Mutations in a minibinder designed against hyaluronidase

The target is hyaluronidase, represented by this sequence: MLPPAHHQAFVRYRLEEAFRVALTGHIHPLPVLAYARLTHRSSGRFLSQDDLVQTIGVSAALGAAGVVLWGDLSFSSSEEECWRLHDYLVGTLGPYVINVTRAATACSQQRCHGHGRCARRDPGQMEAFLHLQPDGSPGAWEFFSCRCYQGWAGPTCQDPRPEEAT

The starting minibinder has this sequence: RPFFFRADDDFPPDFALVIPFRDGSAQALFESPNYRVFIEFKFGRDGDDDSFARFFARRPDDDRPLFFDLVRFDH

Predicted complex (target, then binder):
């Protein structure tokens, strides 16, 4: 496992490439979904809480629209493997994803009128998360700005853009 | 269509759970010769306690589920 600072920079670099591609040929950038395996490839162990922060949490903070979590059929190969997956989803992944999704939704509602998503104003601000403050408390979104959904504009996404709307 | 950024996959994933960072839900259903597995996350609105996870698995040739679980997430 890479150190957290190197891992976050790697995730950032890849997402920035995806954002550039998603804008190509379109009036408004396509939403970007980050792709993440539920386990470390080498060990087969599930991503820890800290691993989730450095993959999913960073992706959300950088303005990804969501994440695709994936696995293989080994989790359905036996009763024991099904229970391992279940226990991980209930005990670690579920609480984490719900926390991040709630924070992203709250930020969007409070700062972007529900017409955009919050994303780091400075992508290099490695301690800025939607769901956490640096001291571990629930997030405050001072380091975030709005990235408006199609049909909306302005620093808080209040201005309609009818030509973009369907 | 959202843009997916894939690392190094030579074959398609056997299951995928697409989780939006906003209100909604995420579901995955996948089947193998041994088990059929269903996973659901539901994300409630701000200030709402309706967030939950639901899990279901059964053998293809058995009417009874191996397990069925609903976990609610509060404050």
């Amino acid at each position: 496992m890479l150190p957290p600072a190197h891992h976050q920079a790697f995730v950032r670099y890849r997402l920035e490439e995806a954002f550039r591609v998603a804008l190509t040929g379109h009036i408004h950038p396509l939403p970007v979904l980050a792709y993440a395996r539920l386990t470390h490839r080498s060990s087969g162990r599930f991503l820890s809480q800290d691993d989730l922060v450095q993959t999913i949490g960073v992706s959300a903070a950088l303005g990804a629209a969501g994440v695709v979590l994936w696995g293989d059929l080994s989790f359905s190969s036996s009763e024991e493997e099904c229970w391992r997956l279940h226990d991980y989803l209930v005990g670690t992944l579920g609480p984490y994803v719900i926390n991040v999704t709630r924070a992203a939704t709250a930020c969007s509602q409070q700062r972007c009128h529900g017409h955009g998503r919050c994303a780091r104003r400075d992508p290099g601000q490695m301690e800025a998360f939607l769901h956490l403050q640096p001291d571990g408390s629930p997030g405050a979104w001072e380091f975030f700005s709005c990235r408006c959904y199609q049909g909306w504009a302005g620093p808080t996404c209040q201005d309609p853009r009818p030509e973009e709307a369907t | 269509r959202p843009f997916f950024f894939r690392a190094d996959d030579d074959f398609p994933p056997d299951f995928a759970l697409v989780i939006p960072f906003r209100d909604g839900s995420a579901q995955a259903l996948f089947e193998s010769p041994n088990y059929r597995v269903f996973i659901e996350f539901k994300f409630g609105r701000d200030g709402d306690d309706d967030s939950f996870a639901r899990f279901f698995a059964r053998r293809p040739d058995d009417d009874r589920p191996l397990f069925f679980d609903l976990v609610r997430f509060d404050h």

All structures and binding effects described here are computed, and none is measured.

In the first round, modeling suggests that with aspartate in place of the binder's Phe21, much of the affinity is lost. In the starting design, this loop residue rests its ring among the target's Ile56, Ala60, Ala64, Ala65, Gly66, Val67 and Val100, and shares a backbone hydrogen bond with Ala65. The mutant cannot be placed reliably on the target, probably because a short, charged side chain neither fills this nonpolar pocket nor tolerates burial. The starting design remains the reference, the best design so far, on which each mutation is made.

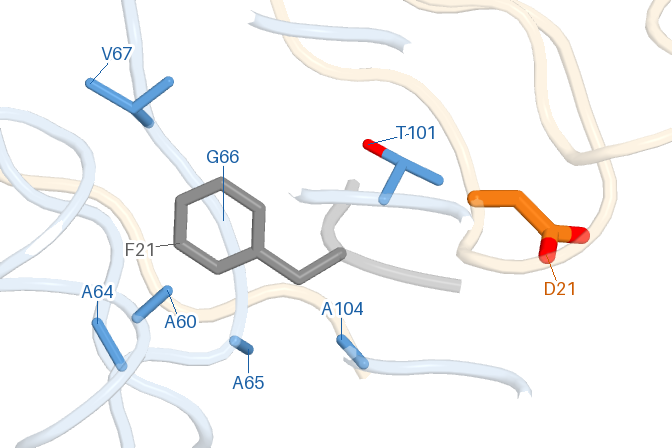
Aspartate in place of Phe21, overlaid on the earlier pose near the target's Ala60, Ala65 and Val67, with the old side chain gray, the new one orange and target residues blue. Throughout, dashed lines are the polar contacts of just the one model drawn; the discussion ignores those that don't recur across predictions.

Swapping in phenylalanine in place of Pro20, on the binder's second strand, is predicted to leave binding about as strong as before. The proline's backbone hydrogen bond to the target's Thr101 gives way to a ring contact with the target's Leu33, and binder Val18 now meets target Val68. These changes may offset one another, and the proline stays.

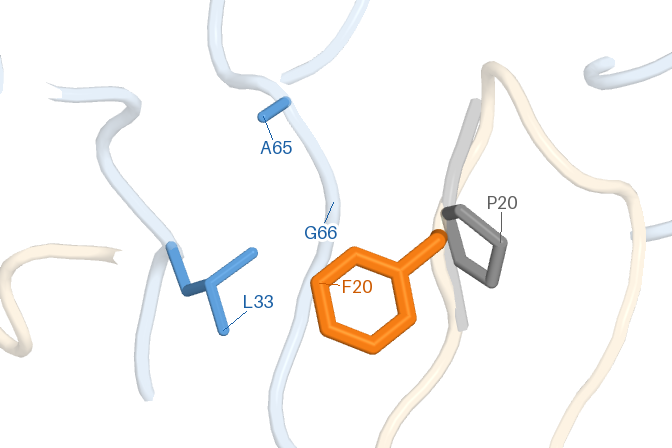
Phenylalanine in place of Pro20, with the target's Leu33, Ala65 and Gly66.

For phenylalanine in place of Leu17, on the same strand, predicted affinity is diminished versus the reference. The leucine pairs its backbone with that of the target's Leu69, whereas the mutant has no dependable bound arrangement. A rigid ring may disturb the pairing, though a backbone contact alone does not explain the side-chain preference. The mutation is dropped.

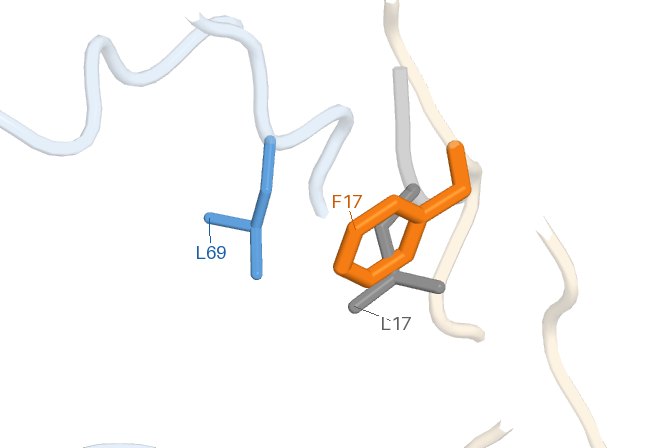
Phenylalanine in place of Leu17, beside the target's Leu69.

Modeling suggests that with glutamate in place of Ile19, also on the second strand, the binder loses a great deal of affinity. The isoleucine hydrogen-bonds through its backbone to the target's Val67 and lies against the target's Val67, Leu69 and Val97. No convincing complex emerges with glutamate, plausibly because these hydrocarbon neighbors cannot compensate a carboxylate for losing water. The reference is unchanged.

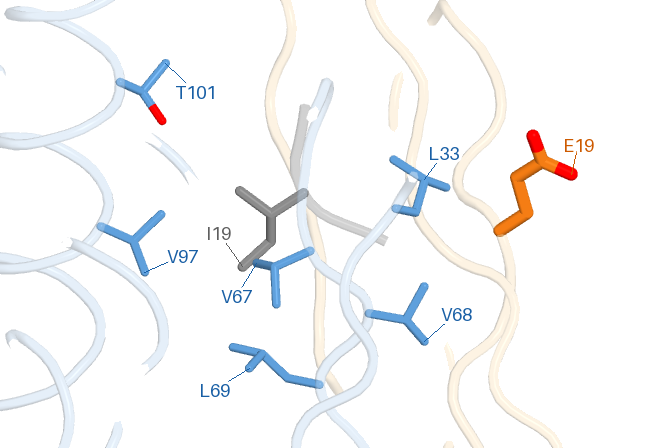
Glutamate in place of Ile19, overlaid on the earlier pose near the target's Val67, Leu69 and Val97.

Putting lysine in place of the binder's Pro20 is expected to give a roughly equal binder. The hydrogen bond to the target's Thr101 disappears, and the lysine only grazes the target's Ala65 and Gly66. Elsewhere, binder Phe4 gains contact with target Tyr35, and binder Val18 with target Val68. Position 20 appears to accept very different side chains, but lysine is not adopted.

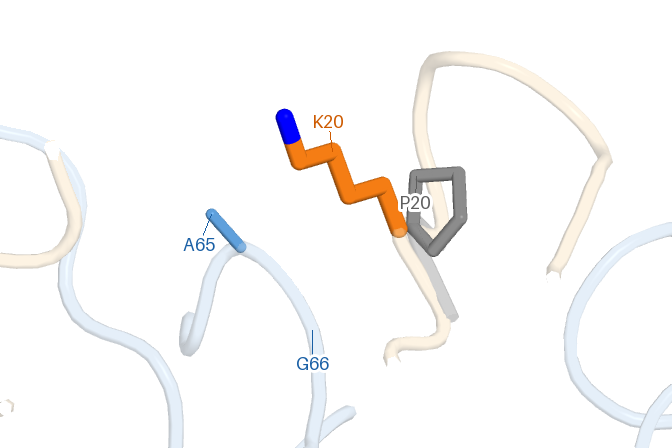
Lysine in place of Pro20, with the target's Ala65 and Gly66.

With arginine in place of the binder's Leu17, computed affinity falls below that of the reference. Where leucine supports backbone pairing with the target's Leu69, arginine leaves the binding mode uncertain. Since both an aromatic and a charged replacement do worse, leucine's size or shape may be what suits this strand, and it is kept.

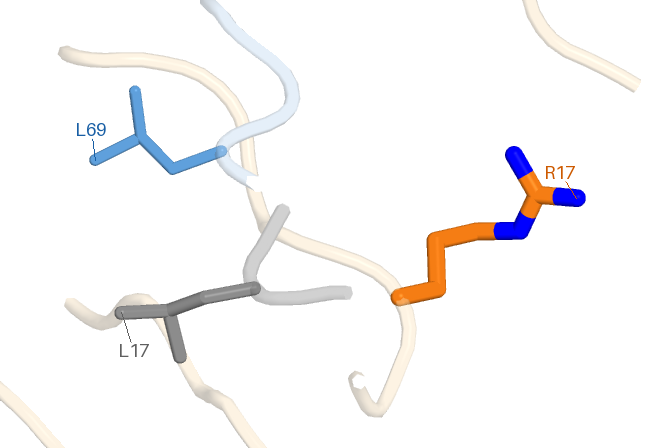
Arginine in place of Leu17, overlaid on the earlier pose beside the target's Leu69.

Modeling of alanine in place of Val37, on the binder's fourth strand, suggests a loss of affinity. The valine only brushes the target's Ser76 and Cys82, yet the mutant has no well-defined position on the target. Such light contacts hardly explain the loss; a branched side chain may help stabilize the binder's own sheet. Valine stays.

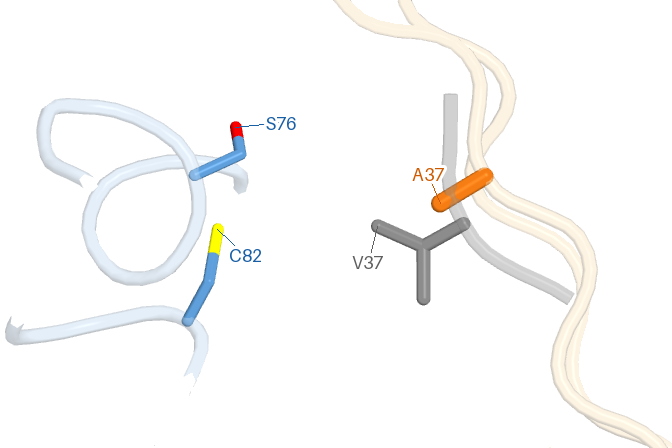
Alanine in place of Val37, with the target's Ser76 and Cys82.

Introducing isoleucine in place of Asp9, in a binder loop, is predicted to leave binding much as it is. The aspartate has no consistent partner, while the isoleucine reaches the target's Tyr35 and Trp70. Binder Val18 and Phe30 also pick up target Val68 and Leu73, respectively. Added nonpolar contact brings no clear benefit here, and the mutation is set aside.

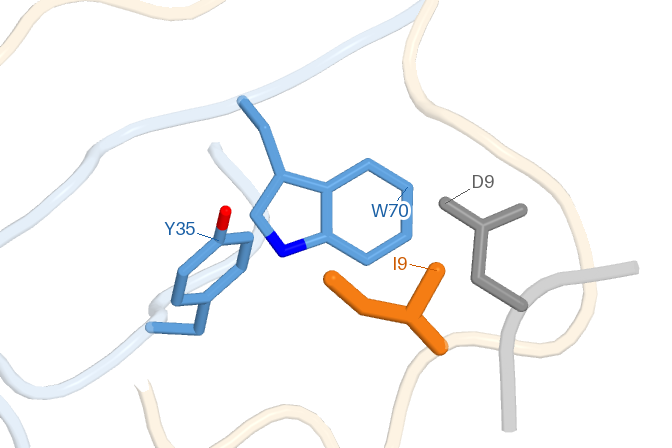
Isoleucine in place of Asp9, with the target's Tyr35 and Trp70.

For isoleucine in place of Phe3, in the binder's N-terminal loop, predicted affinity is essentially retained. Side-chain contacts shift from the target's Ala18 and Val21 to its Ala22 and Leu30, while backbone hydrogen bonds to its Pro31 and Leu33 persist. Binder Phe30 also meets target Leu73. Either hydrophobic residue seems to serve, and the reference stands.

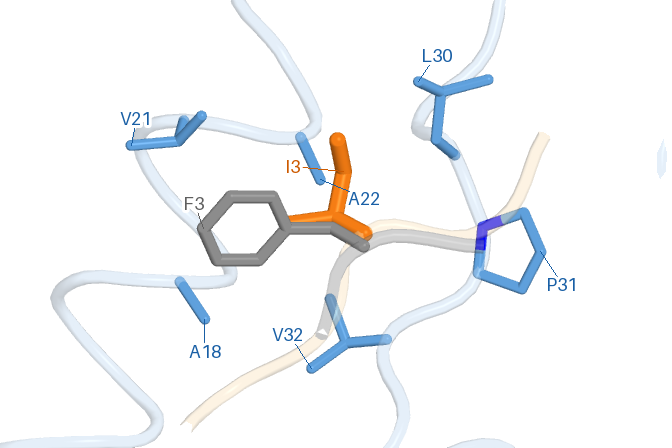
Isoleucine in place of Phe3, with the target's Ala18, Val21, Ala22 and Leu30.

Modeling suggests that with leucine in place of the loop residue Asp46, the binder loses affinity. The aspartate touches the target's Ala106, but the leucine mutant yields no trustworthy complex. That contact does not account for the result, although aspartate often favors turns and may help shape this loop. It is retained.

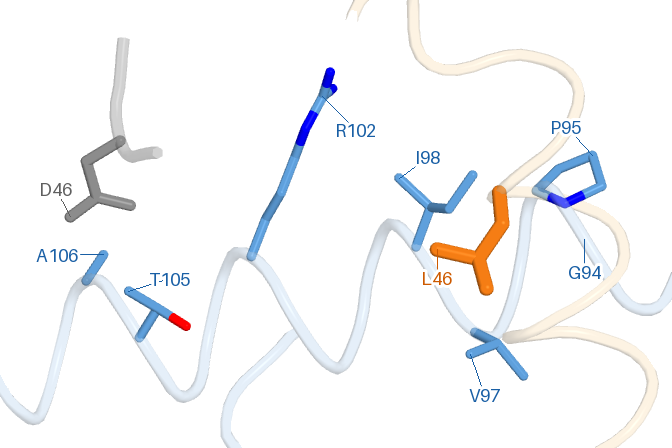
Leucine in place of Asp46, overlaid on the earlier pose near the target's Arg102, Thr105 and Ala106.

Swapping in asparagine in place of Phe15, in the loop before the binder's second strand, is predicted to make a far stronger binder. The ring's contacts with the target's Leu38, Gly71 and Phe75 vanish, while the backbone hydrogen bond to Gly71 survives. Nearby, binder Pro13 leaves target Trp70, and binder Asp14 loses its own backbone bond to Gly71. Farther off, binder Phe4 gains target Tyr35, and binder Phe5 trades target Ala18 for Val11 and Leu15. Asparagine adds no contact itself, so the benefit may be indirect: its tolerance of unusual backbone angles could let the N-terminal segment settle better. This mutant becomes the reference.

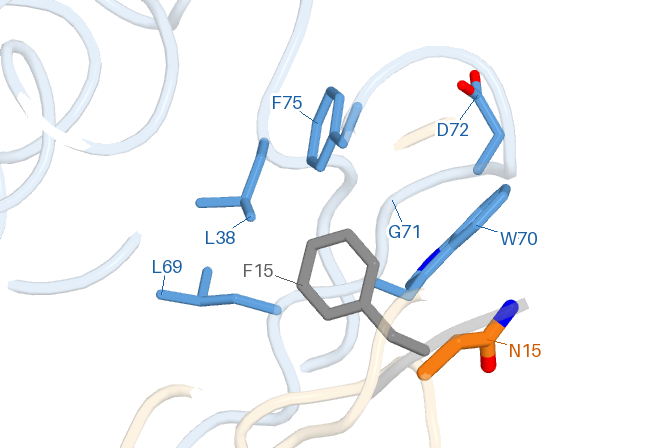
Asparagine in place of Phe15, with the target's Leu38, Gly71 and Phe75.

With leucine in place of Ala53, on the binder's fifth strand, predicted affinity improves over the new reference. Alanine scarcely reaches the target's Leu89, whereas leucine lies against both Leu89 and Val90 on that helix. Binder Phe55 also gains contact with Leu89, although binder Phe41 loses target Val97. The longer side chain probably fills spare room between nonpolar surfaces. Leu53 is carried forward alongside Asn15.

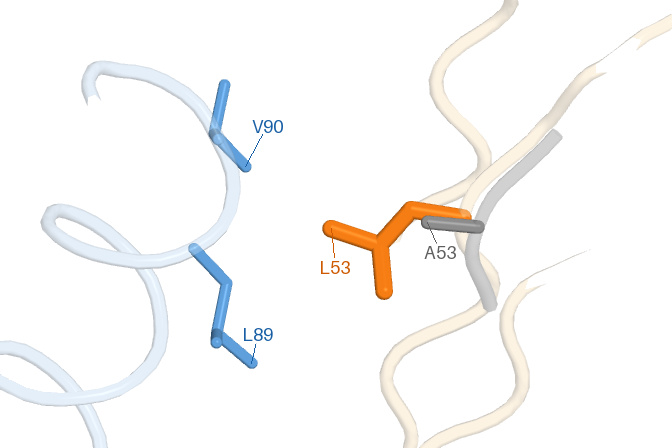
Leucine in place of Ala53, with the target's Leu89 and Val90.

Modeling of asparagine in place of the binder's Ile19 suggests a large loss of affinity. The isoleucine's fit against the target's Val67, Leu69 and Val97, with its backbone bond to Val67, gives way to an unresolved binding mode. Neutral asparagine fares badly just as glutamate does, which points to a need for hydrophobic packing beyond simply avoiding charge. Isoleucine stays.

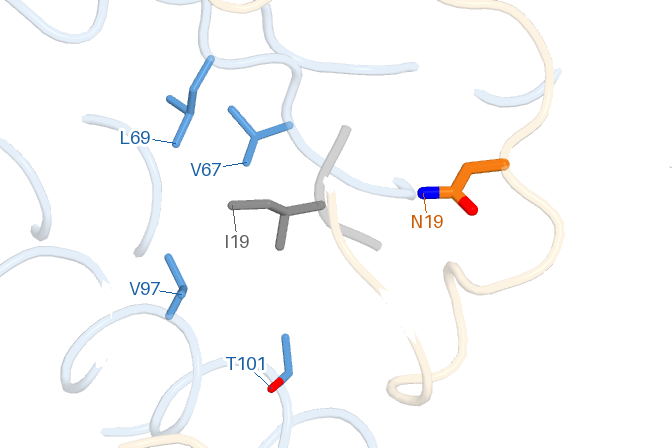
Asparagine in place of Ile19, overlaid on the earlier pose near the target's Val67, Leu69 and Val97.

Putting isoleucine in place of the binder's Val37 is expected to leave binding about equal. In the current reference, valine rests on the target's Ser76 and Cys82, and isoleucine extends this to Phe75 and Leu85. However, binder Phe30 loses a backbone hydrogen bond to target Ser76, and binder Ile39 loses target Leu85. Together with the alanine round, this suggests that branching matters more than extra length. The mutation is not kept.

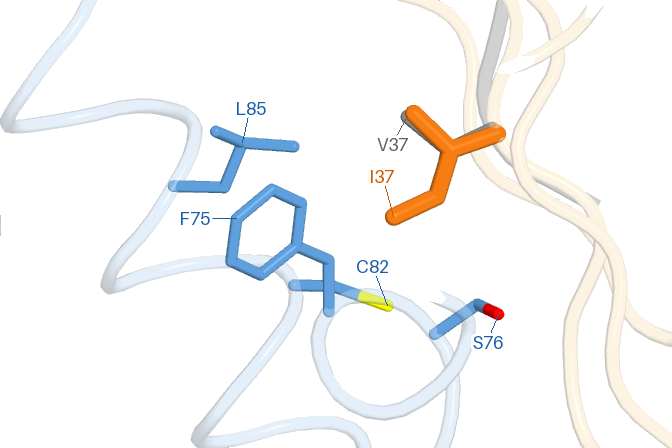
Isoleucine in place of Val37, with the target's Phe75, Ser76, Cys82 and Leu85.

For aspartate in place of Arg22, in a binder loop, computed affinity is greatly diminished versus the reference. Arginine only skims the target's Thr101, Thr105 and Tyr149. Aspartate forms a salt bridge with the target's Arg117 and both touches and hydrogen-bonds to Tyr149, while the binder's Phe5, Ser32 and Tyr35 gain contacts too. Against this, binder Phe21 loses target Ser59, binder Asp23 loses its backbone hydrogen bond to target Thr105, and binder Phe30 loses target Gly71. The new pairing may pull the loop from a better position, though the contacts do not settle the cause. Arginine is retained.

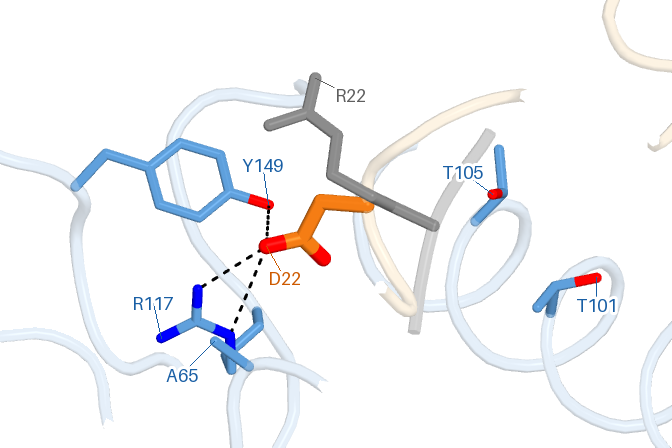
Aspartate in place of Arg22, with the target's Thr105, Arg117 and Tyr149.

The best design overall carries asparagine in place of Phe15 and leucine in place of Ala53, and is predicted to bind far better than the start. Its sequence is: RPFFFRADDDFPPDNALVIPFRDGSAQALFESPNYRVFIEFKFGRDGDDDSFLRFFARRPDDDRPLFFDLVRFDH

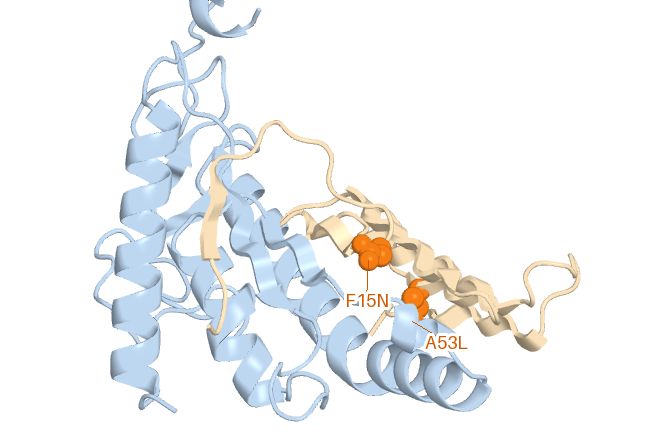
The whole final complex, with the target pale blue, the binder pale orange and the side chains that differ from the start as orange spheres.

The predictions favor a binder whose positions 15, 17, 19 and 21 pair through the backbone with the target's Gly71, Leu69, Val67 and Ala65. Along this stretch of the binder they favor hydrophobic Ile19 and Phe21 as anchors, leucine at 17, and asparagine over phenylalanine at 15. They also favor a nonpolar sheet face against the target's helices, with valine or isoleucine at binder position 37 and leucine at 53. The binder's Phe41, Phe43, Phe55 and Phe67 extend that face, and its first strand pairs with the target's Leu33 and Tyr35, although no round tests these directly.

The changes to avoid in the binder, on these predictions, are polar residues at 19, aspartate at 21 or 22, phenylalanine or arginine at 17, alanine at 37 and leucine at 46. Positions 3, 9 and 20 tolerate the replacements tried without clear gain. A new contact, even a salt bridge, is not enough by itself to raise predicted affinity.